# Lab notebook: a nanobody against an SH3 domain-containing protein

The landmark of this site is a tryptophan, the only one in the target, an SH3 domain-containing protein from Enterobacterales. Aromatic, aliphatic and polar target residues lie around it, and several acidic ones sit close by. The binder is a nanobody that reaches the site with its three variable loops, CDR1, CDR2 and CDR3. Structures and outcomes here are computed, not measured: the effect of each edit was inferred from how a structure prediction model judged the interface. Residues are numbered sequentially along each chain shown.

Target: MKALIILLLSFSPMISHAEDYCSSVSDKADTERAIIPSSDSGYKVSGKGRAYFYSAPDEKCAIKNLFIIPGDLVNASADYNNYTYIMYFTKDGKDVEGWVKSNQLTPTGTGIGPSDNN

Starting binder: QVQLQESGGGLVQAGGSLRLSCAASGNLRNIRMMGWYRQAPGKEREFVAGIFRFGFLRYADSVKGRFTISRDNAKNTVYLQMNSLKPEDTAVYYCAVRKTSLKDYPDEEYYWGQGTQVTVSS

This is the structural model for those sequences.
């Protein structure tokens, strides 16, 4: 006699709570972040391996298969909770934005000034 | 779920100026970018300028130093001040809003205005 044990997985509520969780973290970051001035916005992906994007500044909020690599140049606009919000413009004209772990980024000492009234 | 209304286009001589406006209404939550694209006849639609999350400004290289994007948050309105216009700037200019659900890039939602014609005569 072959015994088949079927494991029933609860899907709906936990998936919904994961989406709600990352949205709530993102909302908190919108008010609690530290702004990076445009003059200091230049950053480079550093270290080894891929730098993955997160939809919110939290380990649970990784975006599947979305990343940049060491040497990529980005513009950063905010820090929160050891994550940095960046924008990356690809050569094919697309733009990608999101949170990246701050320890995978190094300032270049460059940036964008909104005006040089000097 | 986002409605965009452009205004301010027209005909101008090279070296002249125009100011475009775009008023946004509807569901304005989770906006990641408000800005402008343009499309000349026979060409692909291209990015011109945008205001990104946390107030970061971005410009296409072809317009840097000539165009300035700004926003009035109280009116949900974005502006494009276009100075030192060239015949190469002739295009239909589209206001754009980009919203994202955060999970499946590039499943971002783009909302477009109807476009406003800008014609720069030589």
């Amino acid at each position: 006699m072959k015994a088949l044990i079927i494991l029933l997985l609860s899907f709906s509520p936990m998936i919904s709570h994961a989406e709600d969780y990352c949205s709530s973290v993102s909302d908190k970051a919108d008010t609690e972040r530290a702004i990076i001035p445009s003059s200091d916005s230049g950053y480079k992906v550093s270290g080894k391996g891929r730098a993955y994007f997160y939809s919110a500044p939290d380990e649970k909020c990784a975006i599947k298969n979305l990343f940049i690599i060491p040497g990529d140049l980005v513009n950063a606009s905010a820090d929160y909770n050891n994550y940095t919000y960046i924008m990356y413009f690809t050569k094919d004209g697309k733009d990608v934005e999101g949170w990246v772990k701050s320890n995978q980024l190094t300032p270049t000492g460059t940036g964008i000034g909104p005006s040089d009234n000097n | 779920q986002v409605q965009l209304q452009e205004s301010g286009g027209g005909l101008v001589q090279a070296g002249g100026s125009l100011r475009l406006s775009c008023a946004a209404s509807g569901n304005l939550r989770n906006i990641r970018m408000m800005g402008w694209y343009r499309q000349a006849p026979g060409k692909e639609r291209e990015f011109v300028a945008g205001i990104f999350r946390f107030g970061f400004l971005r410009y296409a290289d072809s317009v840097k130093g000539r165009f300035t994007i700004s926003r009035d948050n109280a009116k949900n309105t974005v502006y494009l001040q276009m100075n030192s216009l060239k015949p190469e700037d002739t295009a239909v200019y589209y206001c754009a809003v980009r919203k994202t659900s955060l999970k499946d890039y590039p499943d971002e939602e783009y909302y477009w205005g109807q476009g406003t014609q800008v014609t720069v005569s030589s």

The tryptophan is W99. In the starting model, binder F54 (CDR2) lay against it and against target R33, I35, A78 and Y85. Next to F54, binder R53 paired with target D30. Binder R98 (CDR3) paired with target D95, and binder F56 (CDR2) covered target N75, M87 and I112. This design was the first current lead.

1. The binder was changed by R53N, in CDR2. What followed for predicted binding was a severe impairment. In the current lead, R53 hydrogen-bonded to target S26, formed a salt bridge with D30 and lay against Y85. The model could not place N53 with confidence, so its contacts cannot be read. Asparagine is shorter and uncharged, so the loss of the charge pairing with D30 is a likely reason. The lead was unchanged.

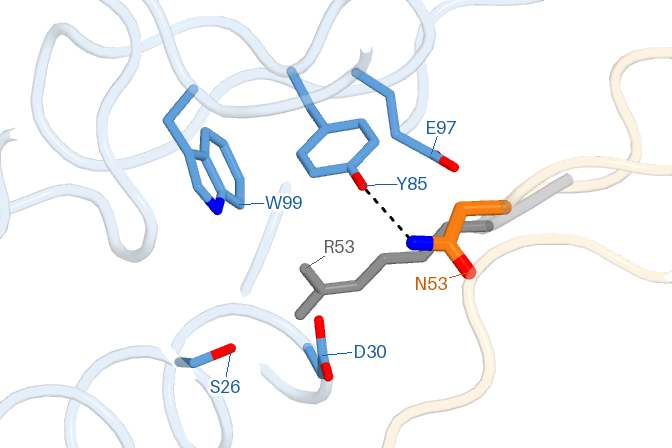
Close-up of R53N near target S26, D30, Y85, E97 and W99, with the old side chain gray, the new one orange and the target's residues blue. Each close-up shows one of several predicted models, with close polar atoms joined by dashes; the text follows the consensus of the predictions, so the two can differ.

2. If I had to sum up F54I (CDR2) with S101L (CDR3) in a word, it would be worse, by a wide margin in the model. F54 had touched target R33, I35, A78, Y85 and W99, while S101 had no steady contact. Neither new side chain was placed reliably. Isoleucine has no aromatic ring to offer W99 and Y85, which may have mattered, but the two edits were not separated. The lead stayed as it was.

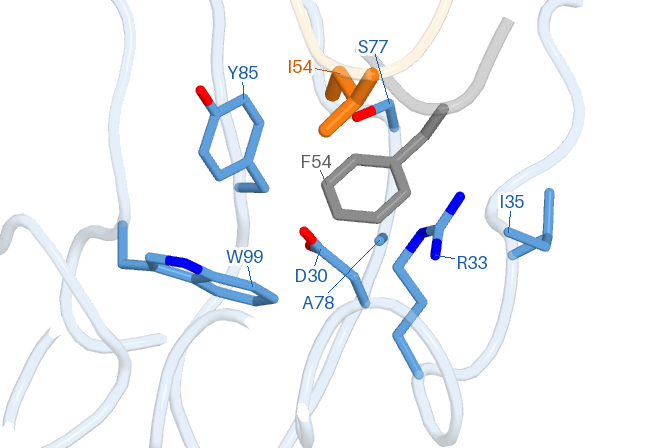
Close-up of F54I with target D30, R33, I35, S77, A78, Y85 and W99.

3. As a result of R53S, computed affinity toward the target was lost, again heavily. The arginine's links to target S26, D30 and Y85 were at stake once more, and the model gave no trustworthy position for S53. Serine is small and neutral, so it cannot form a salt bridge with D30; that probably explains much of the drop, as it could for asparagine. The lead was kept.

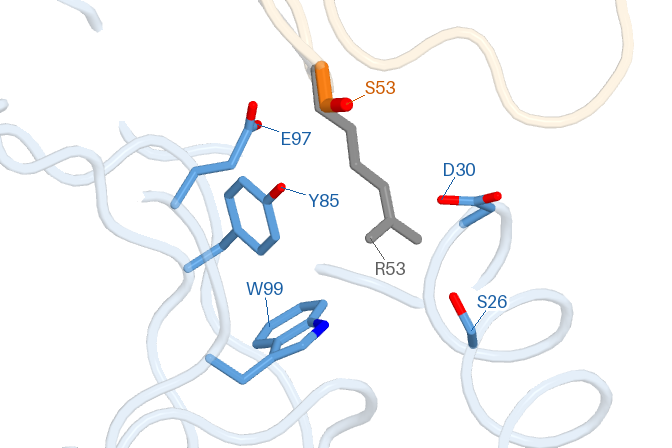
Close-up of R53S, laid onto the earlier design's pose, with target S26, D30, Y85, E97 and W99.

4. The binder was changed by L57F, in CDR2. What followed for predicted binding was no net effect. L57 had no steady contact with the target, and neither did F57. Elsewhere, binder Y59 came to rest on target N117, with no visible benefit. A side chain that does not meet the target has little to gain from a larger ring, which fits the flat result. The edit was not carried forward.

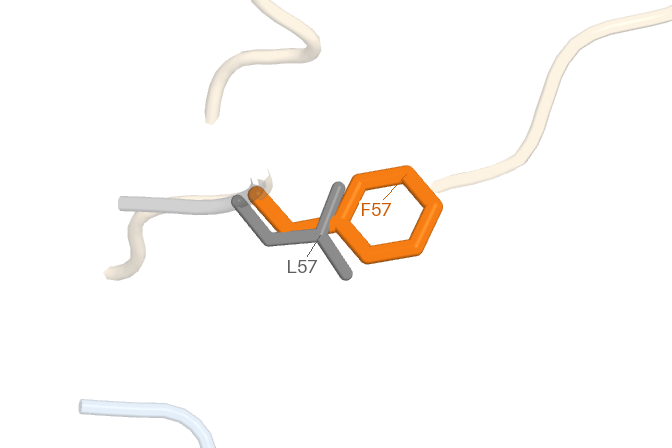
Close-up of L57F, with no target residue close enough to be drawn.

5. If I had to sum up F54H in a word, it would be worse, as predicted, though less drastically than the candidates at R53. H54 gained hydrogen bonds to target D30 and S77 and still lay against R33, I35, A78 and Y85, but its contact with W99 was gone. Histidine is aromatic but smaller and more polar than phenylalanine; the new polar contacts apparently did not repay that change. The lead held.

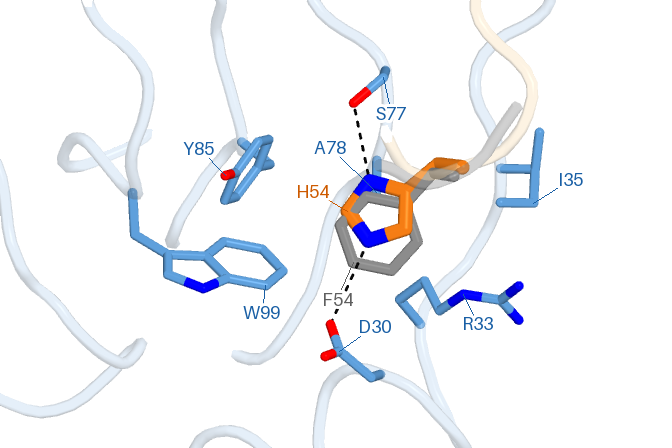
Close-up of F54H with target D30, R33, I35, S77, A78, Y85 and W99.

6. As a result of F52N (CDR2) and L102M (CDR3), predicted affinity toward the target was gained. F52 had rested on target M87; N52 instead hydrogen-bonded to S77. L102 had only grazed S55, whereas M102 settled against it. The pose shifted, binder R58 formed a salt bridge with target D95, and binder E108 moved away from the like charge of E97. Better charge placement may have helped, but the edits' shares are unknown. Both were carried forward in the new current lead.

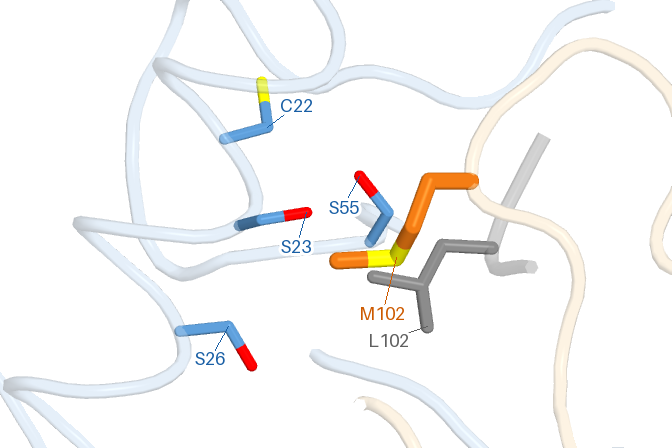
Close-up of L102M with target C22, S23, S26 and S55.

7. The binder was changed by F54W (CDR2) and K103D (CDR3). What followed for predicted binding was a severe impairment. F54 had kept its aromatic and aliphatic neighbors, and K103 had paired with target E19. Neither replacement was confidently placed. K103D puts a negative charge where a positive one had faced an acid, a plausible source of repulsion; the larger tryptophan may also have fitted poorly. This candidate cannot divide the blame. The lead stood.

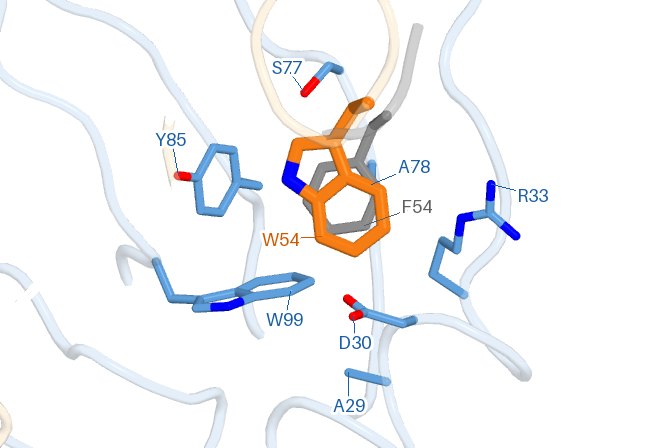
Close-up of F54W with target A29, D30, R33, S77, A78, Y85 and W99.

8. If I had to sum up N52F with M102I in a word, it would be worse, in the model's estimate. F52, the starting residue, returned to target M87 and gave up the hydrogen bond to S77. I102 still touched S55. The pose shifted, and two binder salt bridges disappeared: R58 with D95 and K103 with E19. Lost charge pairing is a reasonable explanation, though either edit could have caused it. N52 and M102 stayed in the lead.

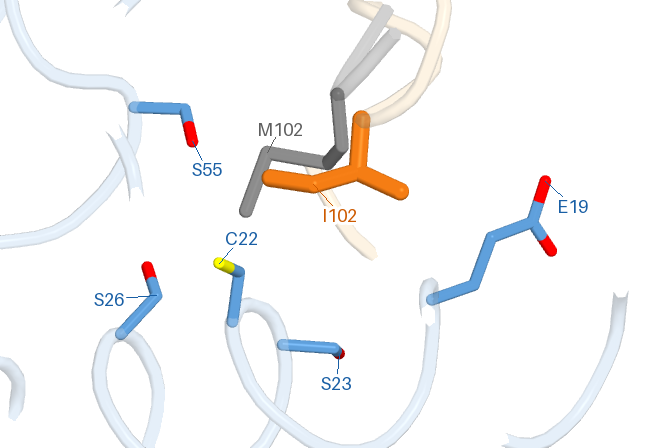
Close-up of M102I with target E19, C22, S23, S26 and S55.

9. As a result of R29Q (CDR1) and F56V (CDR2), modelled affinity toward the target was lost by a large amount. R29 had lain against target S23 and paired with D27; F56 had covered S38, N75, S77, M87 and I112. Neither new residue had a dependable position. Glutamine lacks arginine's charge and valine lacks phenylalanine's bulk, so both edits could have contributed. Nothing was carried forward.

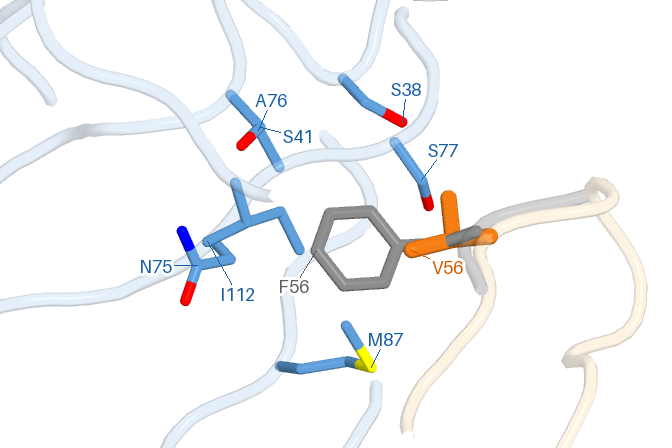
Close-up of F56V with target S38, S41, N75, A76, S77, M87 and I112.

10. The binder was changed by R53K and F54Y, neighbors in CDR2. What followed for predicted binding was no net effect. K53 kept both the salt bridge with target D30 and the hydrogen bond to S26. Y54 kept the aromatic contacts, W99 included, and added a hydrogen bond to D30. Binder K103, however, lost its pairing with E19. Preserved charge and aromaticity fit the steady result. The lead did not change.

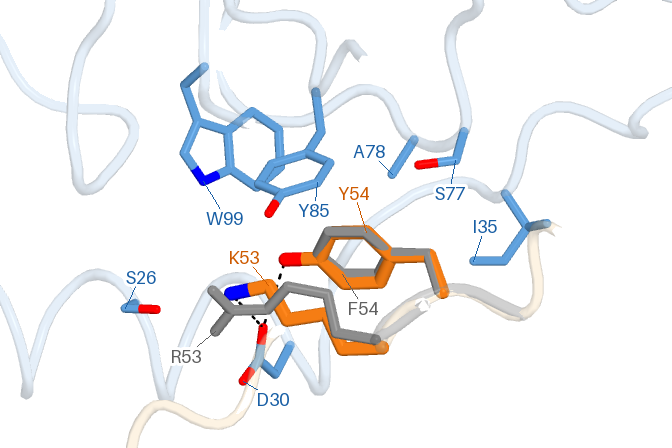
Close-up of F54Y and R53K with target S26, D30, I35, S77, A78, Y85 and W99.

11. If I had to sum up F56T in a word, it would be worse, by the model's reckoning. F56 had covered target S38, N75, S77, M87 and I112; T56 kept only S77, through a hydrogen bond. The pose shifted, and binder P106 left L66 while Y105 reached V96. Threonine is too small to cover the same surface, the likeliest reason for the decline. F56 was retained.

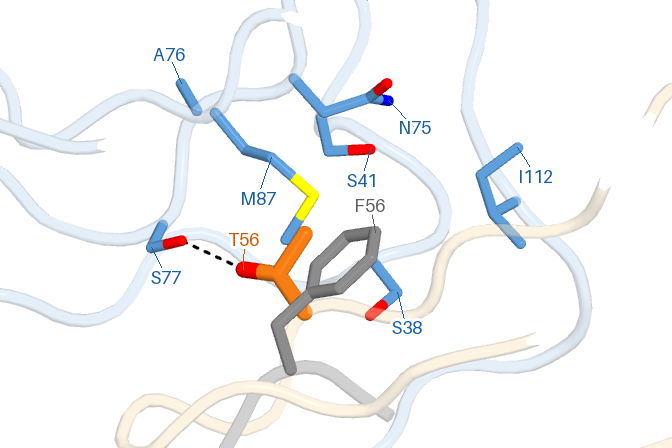
Close-up of F56T with target S38, S41, N75, A76, S77, M87 and I112.

12. As a result of R32E (CDR1) and F56Y (CDR2), computed affinity toward the target was neither gained nor lost. R32 had paired with target D95 and E97, while E32 sat against E97 as a like charge. Y56 kept most of the phenylalanine's surroundings and hydrogen-bonded to N75. K103 again lost E19. A tolerated tyrosine may have offset an unfavorable glutamate, but the pair leaves that untested. The lead remained.

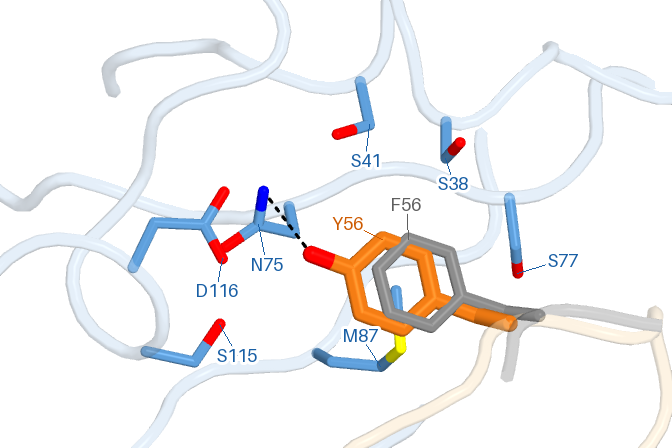
Close-up of F56Y with target S38, S41, N75, S77, M87, S115 and D116.

13. The binder was changed by R29N and F56T. What followed for predicted binding was a severe impairment. N29 lost R29's contacts with target S23 and D27, and T56 kept only S77 and M87. Binder R58 exchanged its salt bridge with D95 for a hydrogen bond to N75. F56T alone had cost less against this same lead, so losing the positive charge at 29 probably added to the damage. The lead was untouched.

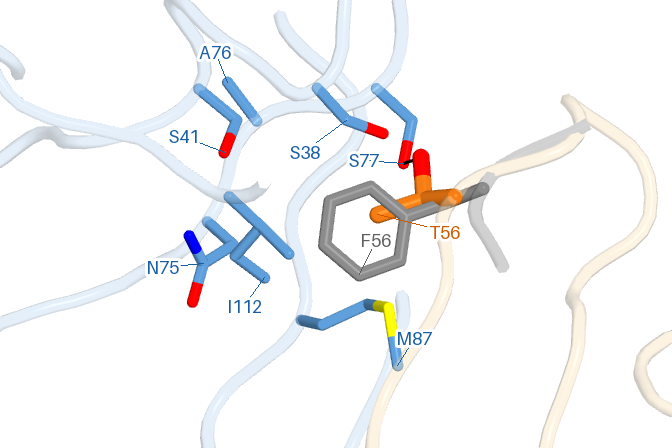
Close-up of F56T, from the candidate that also carried R29N, with target S38, S41, N75, A76, S77, M87 and I112.

14. If I had to sum up R53K, now alone, in a word, it would be better, as predicted. K53 kept the salt bridge with target D30 and the contact with Y85, but not the hydrogen bond to S26; K103 also lost contact with E19. Lysine preserves the positive charge, yet the contacts do not explain why it surpassed arginine. K53 joined N52 and M102 in the new current lead.

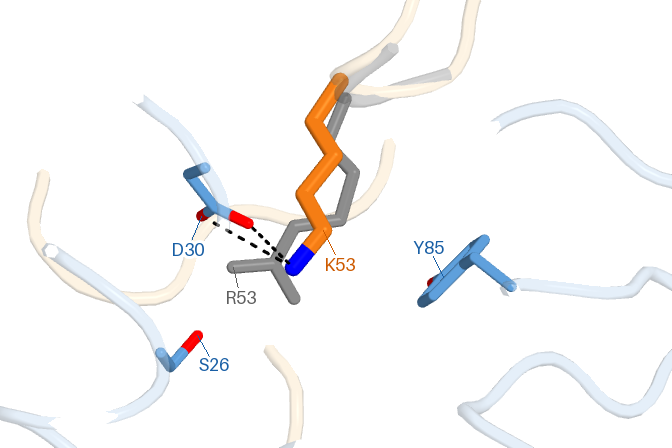
Close-up of R53K with target S26, D30 and Y85.

15. As a result of F54M, predicted affinity toward the target was lost, and heavily. M54 still touched target S77, A78, Y85 and W99, but not D30, R33 or I35. The pose shifted: N52 turned from S77 to E97, F56 left S38 and T100 left S55. Methionine is flexible and has no ring, so it may hold this pocket less firmly. F54 stayed.

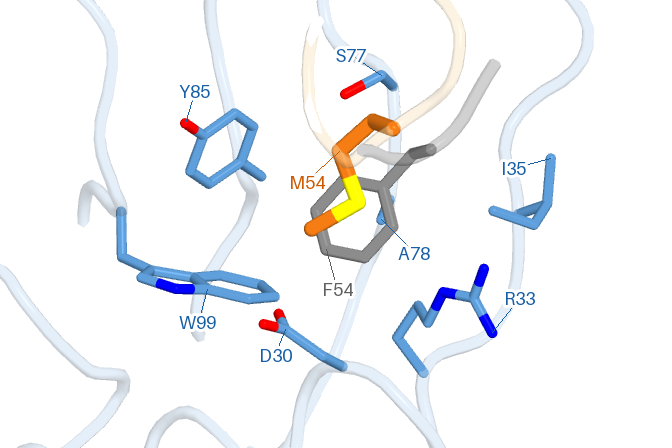
Close-up of F54M with target D30, R33, I35, S77, A78, Y85 and W99.

16. The binder was changed by N52S and L57F, both in CDR2. What followed for predicted binding was a severe impairment. S52 lost the hydrogen bond to target S77 and only skimmed M87 and E97, while F57 reached N117. F54 also left I35. L57F had been neutral in an earlier lead, so suspicion falls on the shorter serine, without proof. The lead was kept.

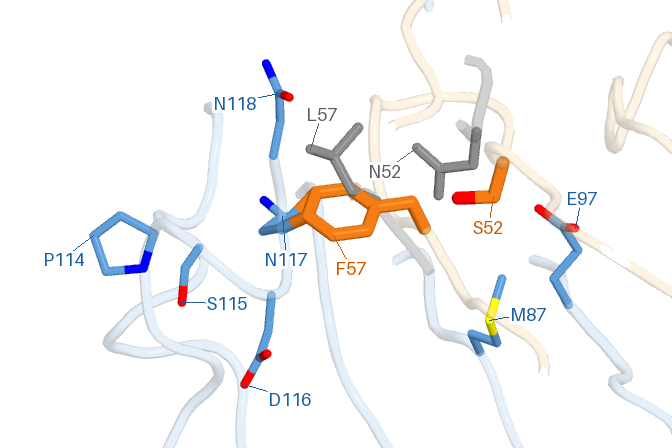
Close-up of L57F and N52S with target M87, E97, P114, S115, D116, N117 and N118.

The overall best was therefore the starting binder with F52N, R53K and L102M, predicted to be far better than the start.

Final binder: QVQLQESGGGLVQAGGSLRLSCAASGNLRNIRMMGWYRQAPGKEREFVAGINKFGFLRYADSVKGRFTISRDNAKNTVYLQMNSLKPEDTAVYYCAVRKTSMKDYPDEEYYWGQGTQVTVSS

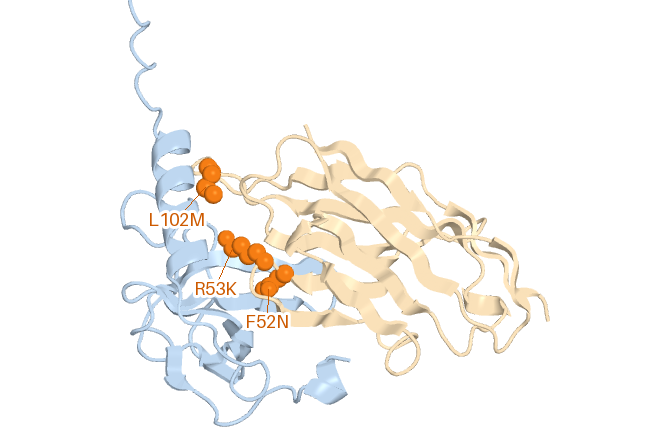
The whole final complex, with the target pale blue, the binder pale orange and the side chains that differ from the start as orange spheres.

What this target wants, as far as the predictions go, is an aromatic anchor surrounded by positive charge. At 54, they favor phenylalanine; tyrosine was tolerated alongside R53K. Histidine and methionine fared worse alone, and isoleucine and tryptophan failed only in pairs, so their own costs are uncertain. Touching W99 was not enough, since methionine did so too.

At 53, a positive charge facing target D30 is favored, lysine over arginine; the small neutral residues tried there are best avoided. At 56, a large aromatic ring suits the surface around N75 and M87, and threonine is too small. At 29, arginine facing D27 appears worth keeping. R58 and R98 both pair with D95 in the final model, but neither was edited. R32 pairs with D95 and E97, yet its replacement by glutamate was tolerated alongside F56Y, so its importance remains open.

Asparagine at 52 and methionine at 102 are favored as a pair, with their separate merits unresolved. Position 57 offers little by itself.